The target was pyridoxamine 5'-phosphate oxidase from Amycolatopsis, or possibly one domain of it. The site was a stretch of beta strands and an adjoining loop, with both nonpolar and charged side chains.

Target sequence: MFDSVGPEVLDRHACLELLGSVGLGRIVYTERAMPAIQPVQFTVYEEAVIIRASPGGKLSAAARDAVVAFEAGSFSEDLSSGWSVRVVGQATEIRCPLELAALKGVSLPGWSPAPNDLYLRIPIEVVSGRRIPDERNGIKPALSQ

Starting design, a helical minibinder of 89 residues: GARENRRDALGFLAFYLAEQGDPDAEAVARLAGSDDISRVEVSEEYRRLQEKYREGQLRAAQSDDEETELFVIMIEIALYLLERLLRAA

Structure prediction before any mutation:
Amino acid sequence: MFDSVGPEVLDRHACLELLGSVGLGRIVYTERAMPAIQPVQFTVYEEAVIIRASPGGKLSAAARDAVVAFEAGSFSEDLSSGWSVRVVGQATEIRCPLELAALKGVSLPGWSPAPNDLYLRIPIEVVSGRRIPDERNGIKPALSQ
Amino acid sequence: GARENRRDALGFLAFYLAEQGDPDAEAVARLAGSDDISRVEVSEEYRRLQEKYREGQLRAAQSDDEETELFVIMIEIALYLLERLLRAA
């Protein structure tokens, strides 16, 4: 029963489309057995979440080869409608030169890449999403009639 | 590696459950720290964590408690790790 989280549970296809429509999310990981939440810019590429990270930073050090959660969403100003999607998977560093070259053609918003930047991949294997419909989309016939 | 990830993620969850007085904390701690766990033990804990996940989702839907949301996310990570253990055996 999905009523406790939201009125509509999304299938995989809808989750992937919605993830592709935004570029900011947050990653949840563990660092020294403590949970951490960090906002990150991201893109979806070949059914994976791709995140650029600085070498030697907390994210690149803690998330490499770890199971993490990633979440992105978009909500109206009054929070009465919107959606969220969460991915759980193992984050790995992309090291293959062909994959890195392909990713350089995919821009991440708001950041110029440095030569030493790292790319983390989170495959979208376990994904769930929910949507709170816009009132206009859910308007009942003959309201107050 | 995979062993350290399991210890970190389940270790946090065990600590959190213990602070809440949850009797399942010891079982989760055992899964975090042991390499000689039975398939039955993992399967039973997977089921119990699924129940906590559903209860946590209901609680999170009723309040804007960030602690409850993090707890739900950490259970999701734990379920992923336990499911992988069940499949690898």

The structures and outcomes below came from prediction and were never measured, so effects on binding are at best informed guesses. At the start, the binder lay against the site with helix 4 and part of helix 1. Each variant was built on the best design up to that point, called the working design, and compared with it.

## Variant 1: E76K + R84V

In helix 4, Glu76 formed a salt bridge with target Arg86 and touched target Val88, while Arg84 hydrogen-bonded to target Gln90. The variant scored far below the starting design and was dropped. It could not be placed reliably on the target. Lysine would bring a positive charge up to Arg86, and valine has no hydrogen-bonding side chain, so either change could have been responsible.

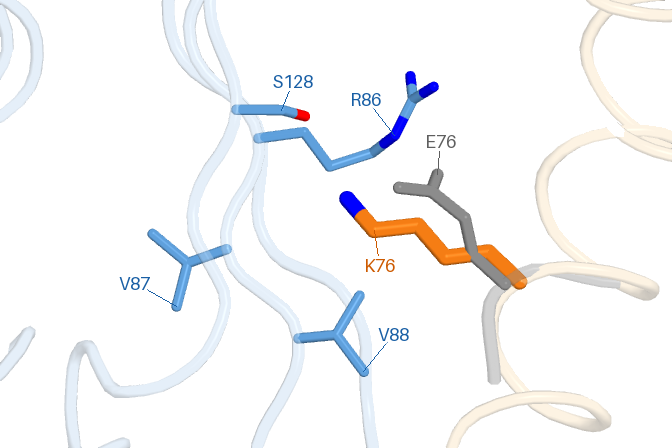
E76K overlaid on the earlier design's pose near target Arg86 and Val88, with the old side chain gray, the new one orange and target residues blue. Each close-up shows one of several predicted models, with close polar atoms joined by dashes; the discussion ignores those that don't recur across predictions.

## Variant 2: L70I + E83R

Leu70 rested on target Pro35, and Glu83, also in helix 4, had no consistent partner. The prediction was essentially unchanged, and the starting design stayed. Ile70 reached target Ile37 as well as Pro35, Arg83 grazed target Val126, and binder Glu76 stopped packing against Arg86. Position 70 appeared to tolerate either nonpolar isomer.

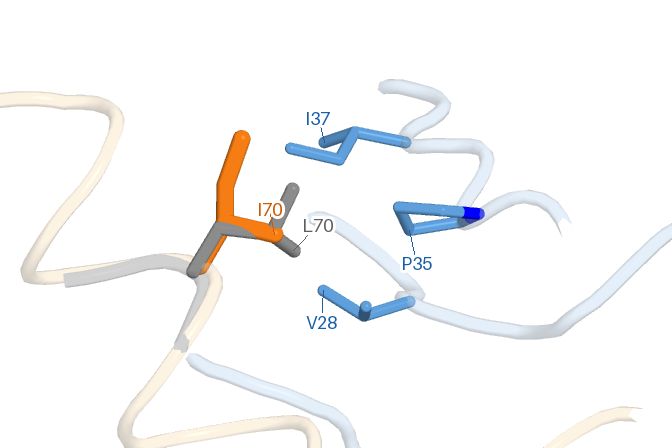
L70I beside target Val28, Pro35 and Ile37.

## Variant 3: A61G + I73K

Ala61 in helix 3 made no lasting contact, whereas Ile73 in helix 4 lay against target Val28 and Arg86. The modelled interface deteriorated sharply, and neither change was kept. No dependable pose emerged. Lysine probably suited neither the nonpolar valine nor the positive arginine, although glycine may also have loosened helix 3.

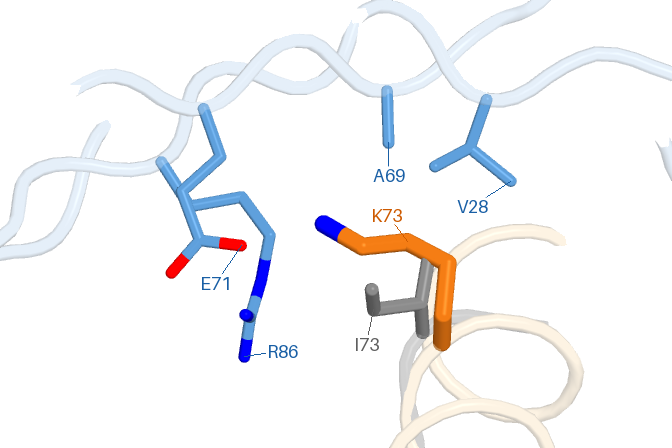
I73K superimposed on the earlier design's pose, with target Val28, Ala69, Glu71 and Arg86.

## Variant 4: Y53K + A61E

Both changes were in helix 3, where Tyr53 brushed target Arg86 and Ala61 had no regular partner. This pair came out ahead in the prediction and became the working design. Glu61 lay against target Arg130 and formed a salt bridge with it. Lys53 held no contact, and binder Glu76 lost its packing on target Val88. The new charge pair was the likeliest source of the gain, though it was not tested alone.

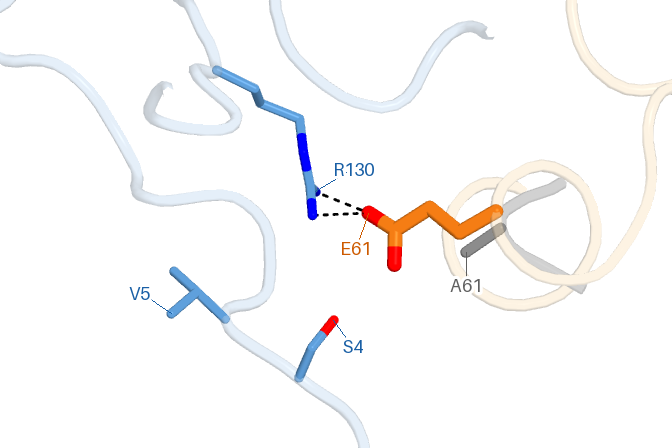
A61E with target Ser4, Val5 and Arg130.

## Variant 5: I73V + L81E

Ile73 sat on target Val28 and Arg86, and Leu81, further along helix 4, covered target Val67. The variant fell far behind in the prediction and was discarded. Its position on the target was uncertain. Valine may have been too short to fill the space at 73, and glutamate at 81 would put a charge against a nonpolar side chain.

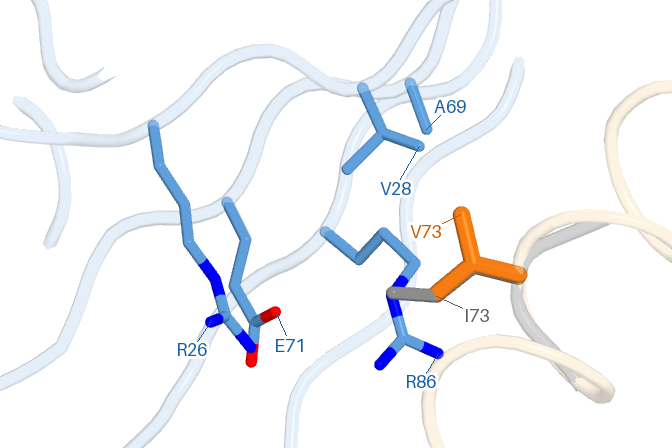
I73V near target Val28, Ala69 and Arg86.

## Variant 6: A2L + G11A

Neither Ala2 nor Gly11, both in helix 1, had a stable contact with the target. The modelled interface improved, and both changes were carried forward. Leu2 lightly touched target Asp65, Val67 and Gln90, and Ala11 just reached target Ala33, while binder Asp8 lost a hydrogen bond to the Ala33 backbone. Such light contacts explained little by themselves, and replacing glycine may also have steadied the helix.

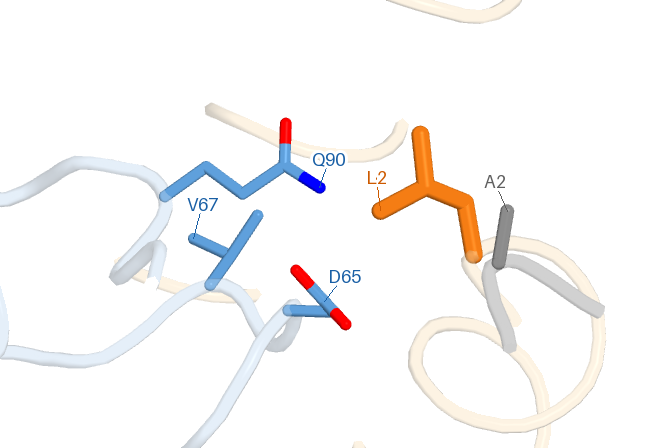
A2L beside target Asp65, Val67 and Gln90.

## Variant 7: E61K + M74L

Glu61 held the salt bridge to target Arg130, and Met74 in helix 4 spanned target Thr30 and Pro35. The result scored far below the working design and was set aside. Lys61 had no steady partner, and Leu74 kept only Pro35, although binder Phe12 gained contact with target Ala33 and Met34. The broken charge pair and the shorter reach of leucine could both have contributed.

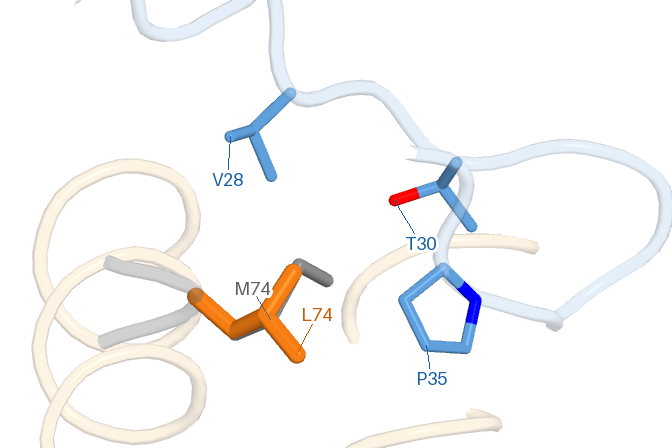
M74L with target Val28, Thr30 and Pro35.

## Variant 8: E61R + I73K

These changes replaced the partner of target Arg130, Glu61, and the residue covering target Val28 and Arg86, Ile73. In the prediction the variant came out far behind, so it was not retained. The model found no convincing placement. Each change put a positive side chain near a target arginine, making repulsion a plausible cause at both positions.

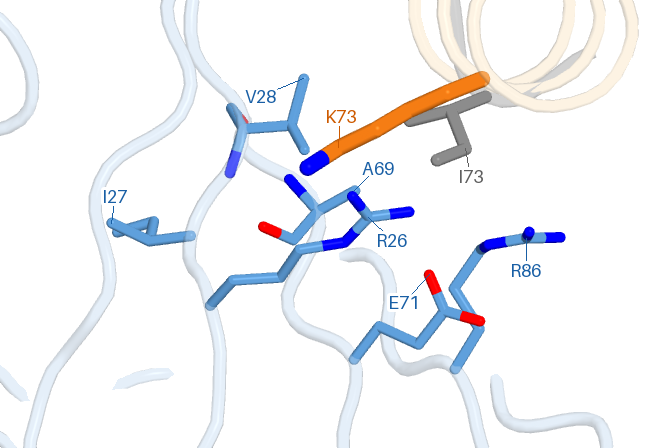
I73K laid onto the earlier design's pose, near target Arg26, Val28, Glu71 and Arg86.

## Variant 9: E69D + I73Q

Glu69 in helix 4 formed salt bridges with target Arg26 and Arg86, despite lying near the like charge of target Glu71. Ile73 packed against target Val28 and Arg86. The modelled interface deteriorated greatly, and the working design stood. The shorter Asp69 kept only the Arg86 bridge, and binder Met74 lost target Pro35. Gln73 touched the same residues as isoleucine, but its polar amide was probably a poorer match for Val28. The effects of the two changes could not be separated.

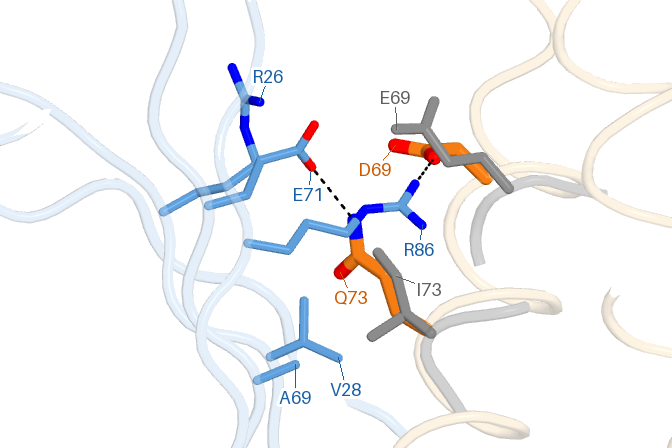
I73Q and E69D among target Arg26, Val28, Glu71 and Arg86.

## Variant 10: E76Y + I77Y

Glu76 paired with target Arg86, and its neighbor Ile77 sat on the strand formed by target Val67, Val68 and Ala69. With both tyrosines the design scored far lower and was dropped. No trustworthy complex was predicted. The salt bridge was no longer possible, and a ring at 77 may have been too bulky for the helix to lie close to the strand.

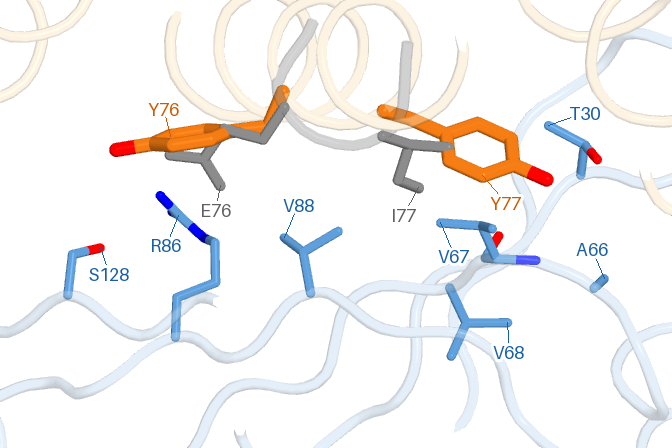
I77Y and E76Y overlaid on the earlier design's pose, with target Val67, Val68, Arg86 and Val88.

## Variant 11: L2A + D8E

In helix 1, Leu2 skimmed target Asp65, Val67 and Gln90, and Asp8 leaned on target Ala33. This variant came out behind in the prediction and was not kept. Ala2 lost those contacts, while Glu8 extended to target Thr30 and Arg32 as well as Ala33. Together with variant 6, this suggested some value in a larger nonpolar residue at 2, although glutamate may instead have fitted the loop less well.

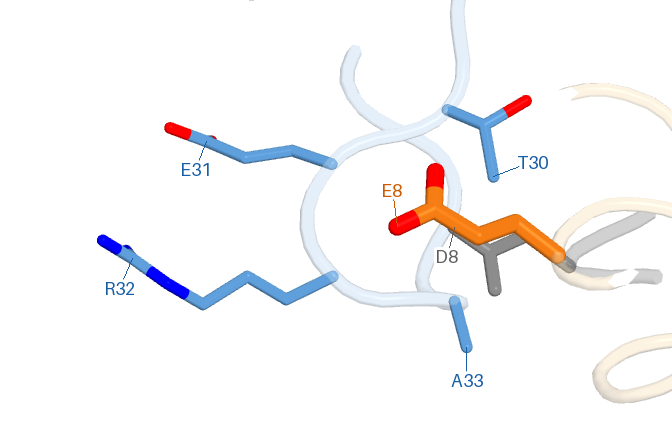
D8E beside target Thr30, Glu31, Arg32 and Ala33.

## Variant 12: F15R + A60L

Phe15 in helix 1 and Ala60 in helix 3 both lacked a persistent target contact. The variant scored above the working design and replaced it. Arg15 hydrogen-bonded to the backbone of target Ala33, and binder Asn5 gained a hydrogen bond to target Thr30. Arginine is a long donor suited to reaching an exposed backbone carbonyl, and may have secured helix 1 against the loop. Leu60 stayed clear of the target, so any contribution from it was presumably indirect.

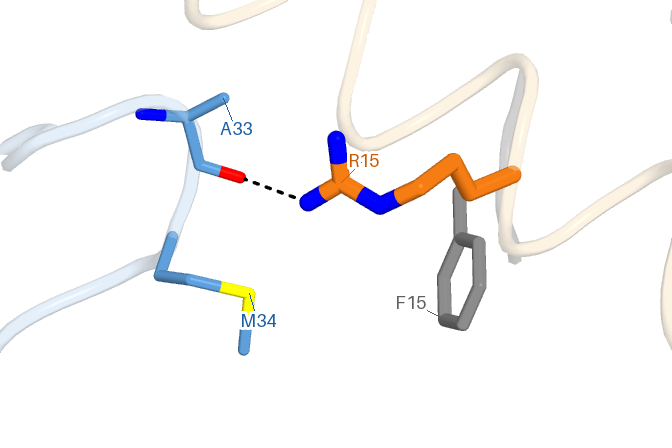
F15R with target Ala33 and Met34.

## Variant 13: M74Q + I77Y

Met74 lay across target Thr30 and Pro35, and Ile77 covered target Val67, Val68 and Ala69. A large deterioration of the modelled interface followed, and both changes were discarded. The binder's placement was unresolved. Tyrosine at 77 again may have crowded the strand, while glutamine would make the contact with Pro35 more polar.

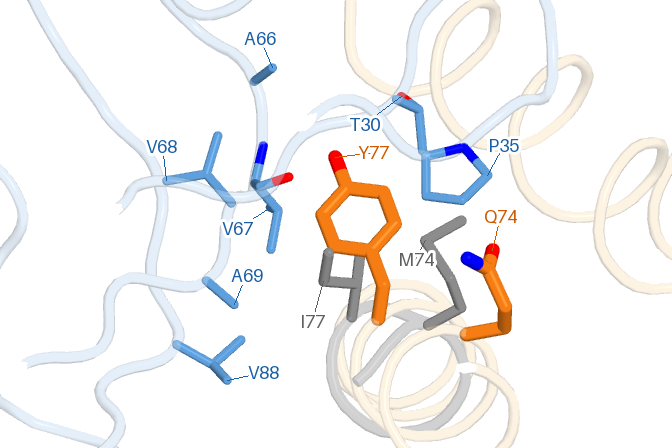
I77Y and M74Q superimposed on the earlier design's pose, near target Thr30, Pro35, Val67 and Ala69.

## Variant 14: L2I + A11L

Leu2 made glancing contact with target Asp65, Val67 and Gln90, as Ala11 did with target Ala33. The variant scored about level with the working design, which was retained. Ile2 and Leu11 touched the same residues just as lightly. These peripheral positions seemed to have room for different nonpolar shapes.

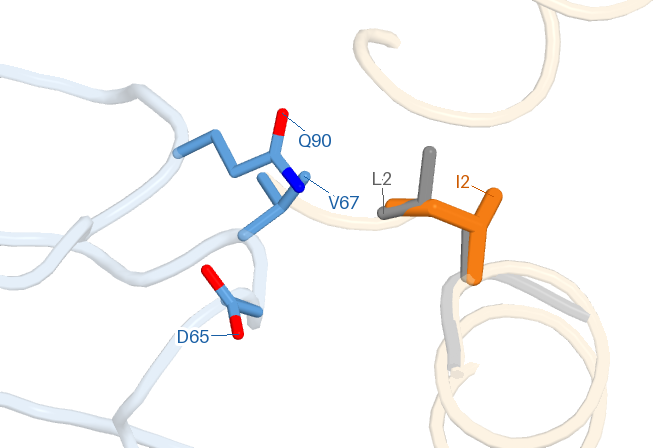
L2I near target Asp65, Val67 and Gln90.

## Variant 15: Q57R + V72F

Gln57 in helix 3 just reached target Arg130, and Val72 in helix 4 grazed target Arg86. The pair scored below the working design and was left out. Arg57 pressed against Arg130, bringing like charges together, and Phe72 made no regular contact. Repulsion was a reasonable explanation, though the phenylalanine could also have played a part.

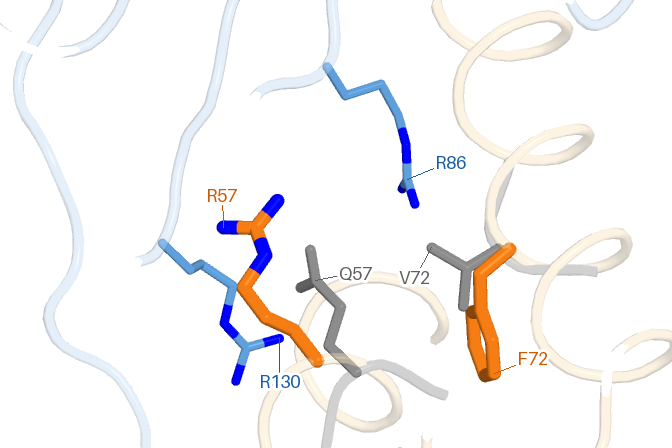
Q57R and V72F with target Arg86 and Arg130.

## Variant 16: E76W + I77F

Glu76 supplied a salt bridge to target Arg86, while Ile77 rested on target Val67, Val68 and Ala69. The prediction put this variant far behind, and it went no further. It had no well-defined pose. Phenylalanine lacks the hydroxyl of tyrosine, so ring bulk was a more consistent explanation at 77 than polarity, but the loss of the acid at 76 confounded the comparison.

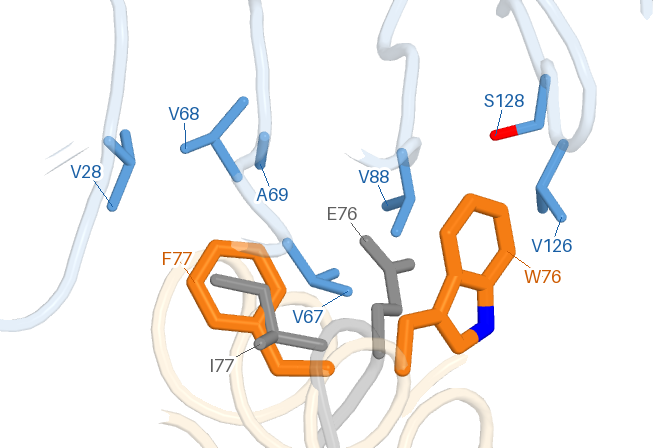
I77F and E76W laid onto the earlier design's pose, with target Val67, Val68, Ala69 and Val88.

## Variant 17: R15L + L81F

Arg15 hydrogen-bonded to the backbone of target Ala33, and Leu81 packed against target Val67. The modelled interface deteriorated badly, leaving the working design in place. Leu15 had no lasting contact. Phe81 still met Val67, but binder Ile77 lost that residue and binder Arg84 lost its hydrogen bond to target Gln90, which binder Leu2 now packed against. The ring may have displaced helix 4 while helix 1 lost a tie to the loop.

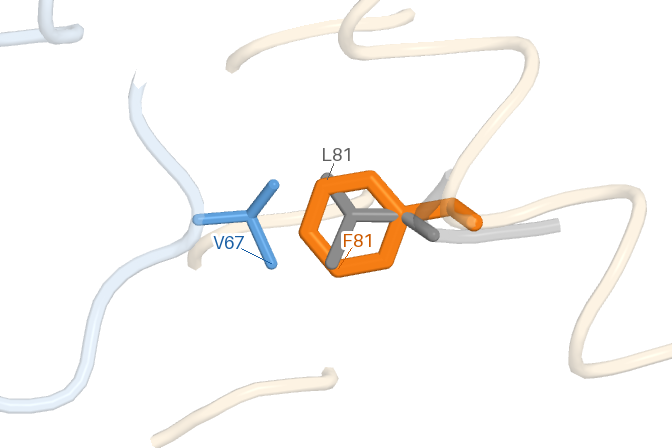
L81F beside target Val67.

## Variant 18: D8S + E76K

Asp8 lay against target Arg32 and Ala33, and Glu76 was paired with target Arg86. The variant scored far below the working design and was not adopted. Ser8 hydrogen-bonded to the Ala33 backbone but no longer packed on the loop, and Lys76 sat close to the like charge of Arg86. As in variant 1, charge reversal at 76 was a likely cause, though it was never isolated.

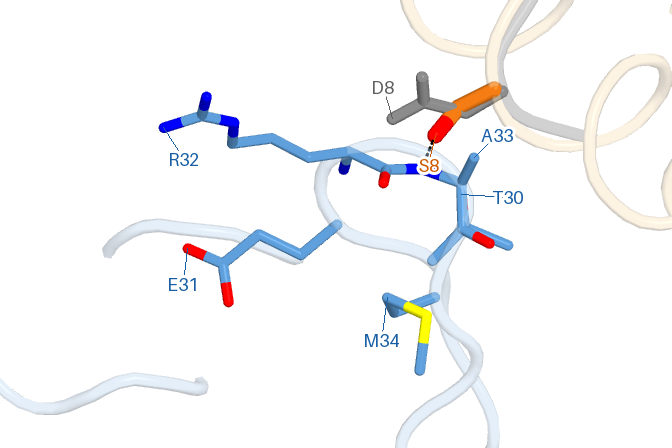
D8S with target Thr30, Arg32, Ala33 and Met34.

## The final design and what the target favored

The best design was variant 12, which carried A2L + G11A + F15R + Y53K + A60L + A61E. It scored far above the starting design, and its interface was predicted with confidence.

Final sequence: GLRENRRDALAFLARYLAEQGDPDAEAVARLAGSDDISRVEVSEEYRRLQEKKREGQLRLEQSDDEETELFVIMIEIALYLLERLLRAA

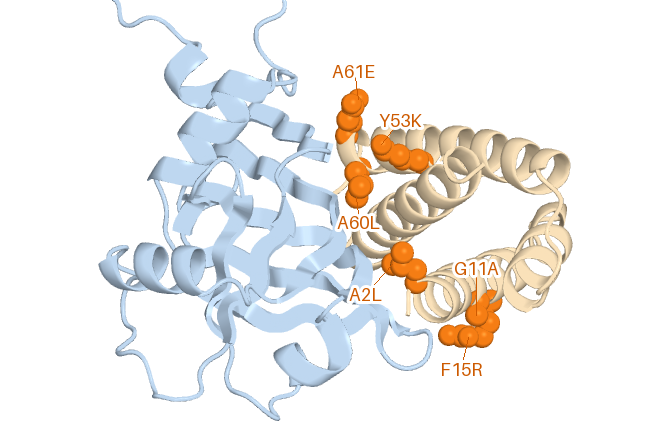
The whole final complex, with the target pale blue, the binder pale orange and side chains that differ from the start as orange spheres.

The predictions favored keeping the nonpolar face of helix 4. Binder Leu70 met target Ile37, Ile73 met Val28 and Arg86, Met74 met Thr30 and Pro35, and Ile77 and Leu81 covered the strand around Val67. Binder Tyr80, never varied, lay across target Val67, Val88, Gly89 and Val126. Isoleucine appeared acceptable at 70, but variants with a shorter, polar or charged residue at 73, a replacement for methionine at 74, a ring at 77, or an acid or ring at 81 all fell far behind.

Around this face, the predictions favored acids opposite the target's arginines: binder Glu61 for Arg130, Glu69 for Arg26 and Glu76 for Arg86. They also favored hydrogen bonds at the edges, from binder Arg15 to the target Ala33 backbone, Asn5 to Thr30 and the Val67 backbone, and Arg84 to Gln90. Helix 1 added packing through Asp8 and Phe12 and accepted nonpolar residues at 2 and 11.

Because changes always came in pairs, these preferences remained inferences. The clearest things to avoid for predicted binding were positive charge at binder positions 57, 61, 73 and 76, and aromatic bulk where helix 4 lay close to the target's strands.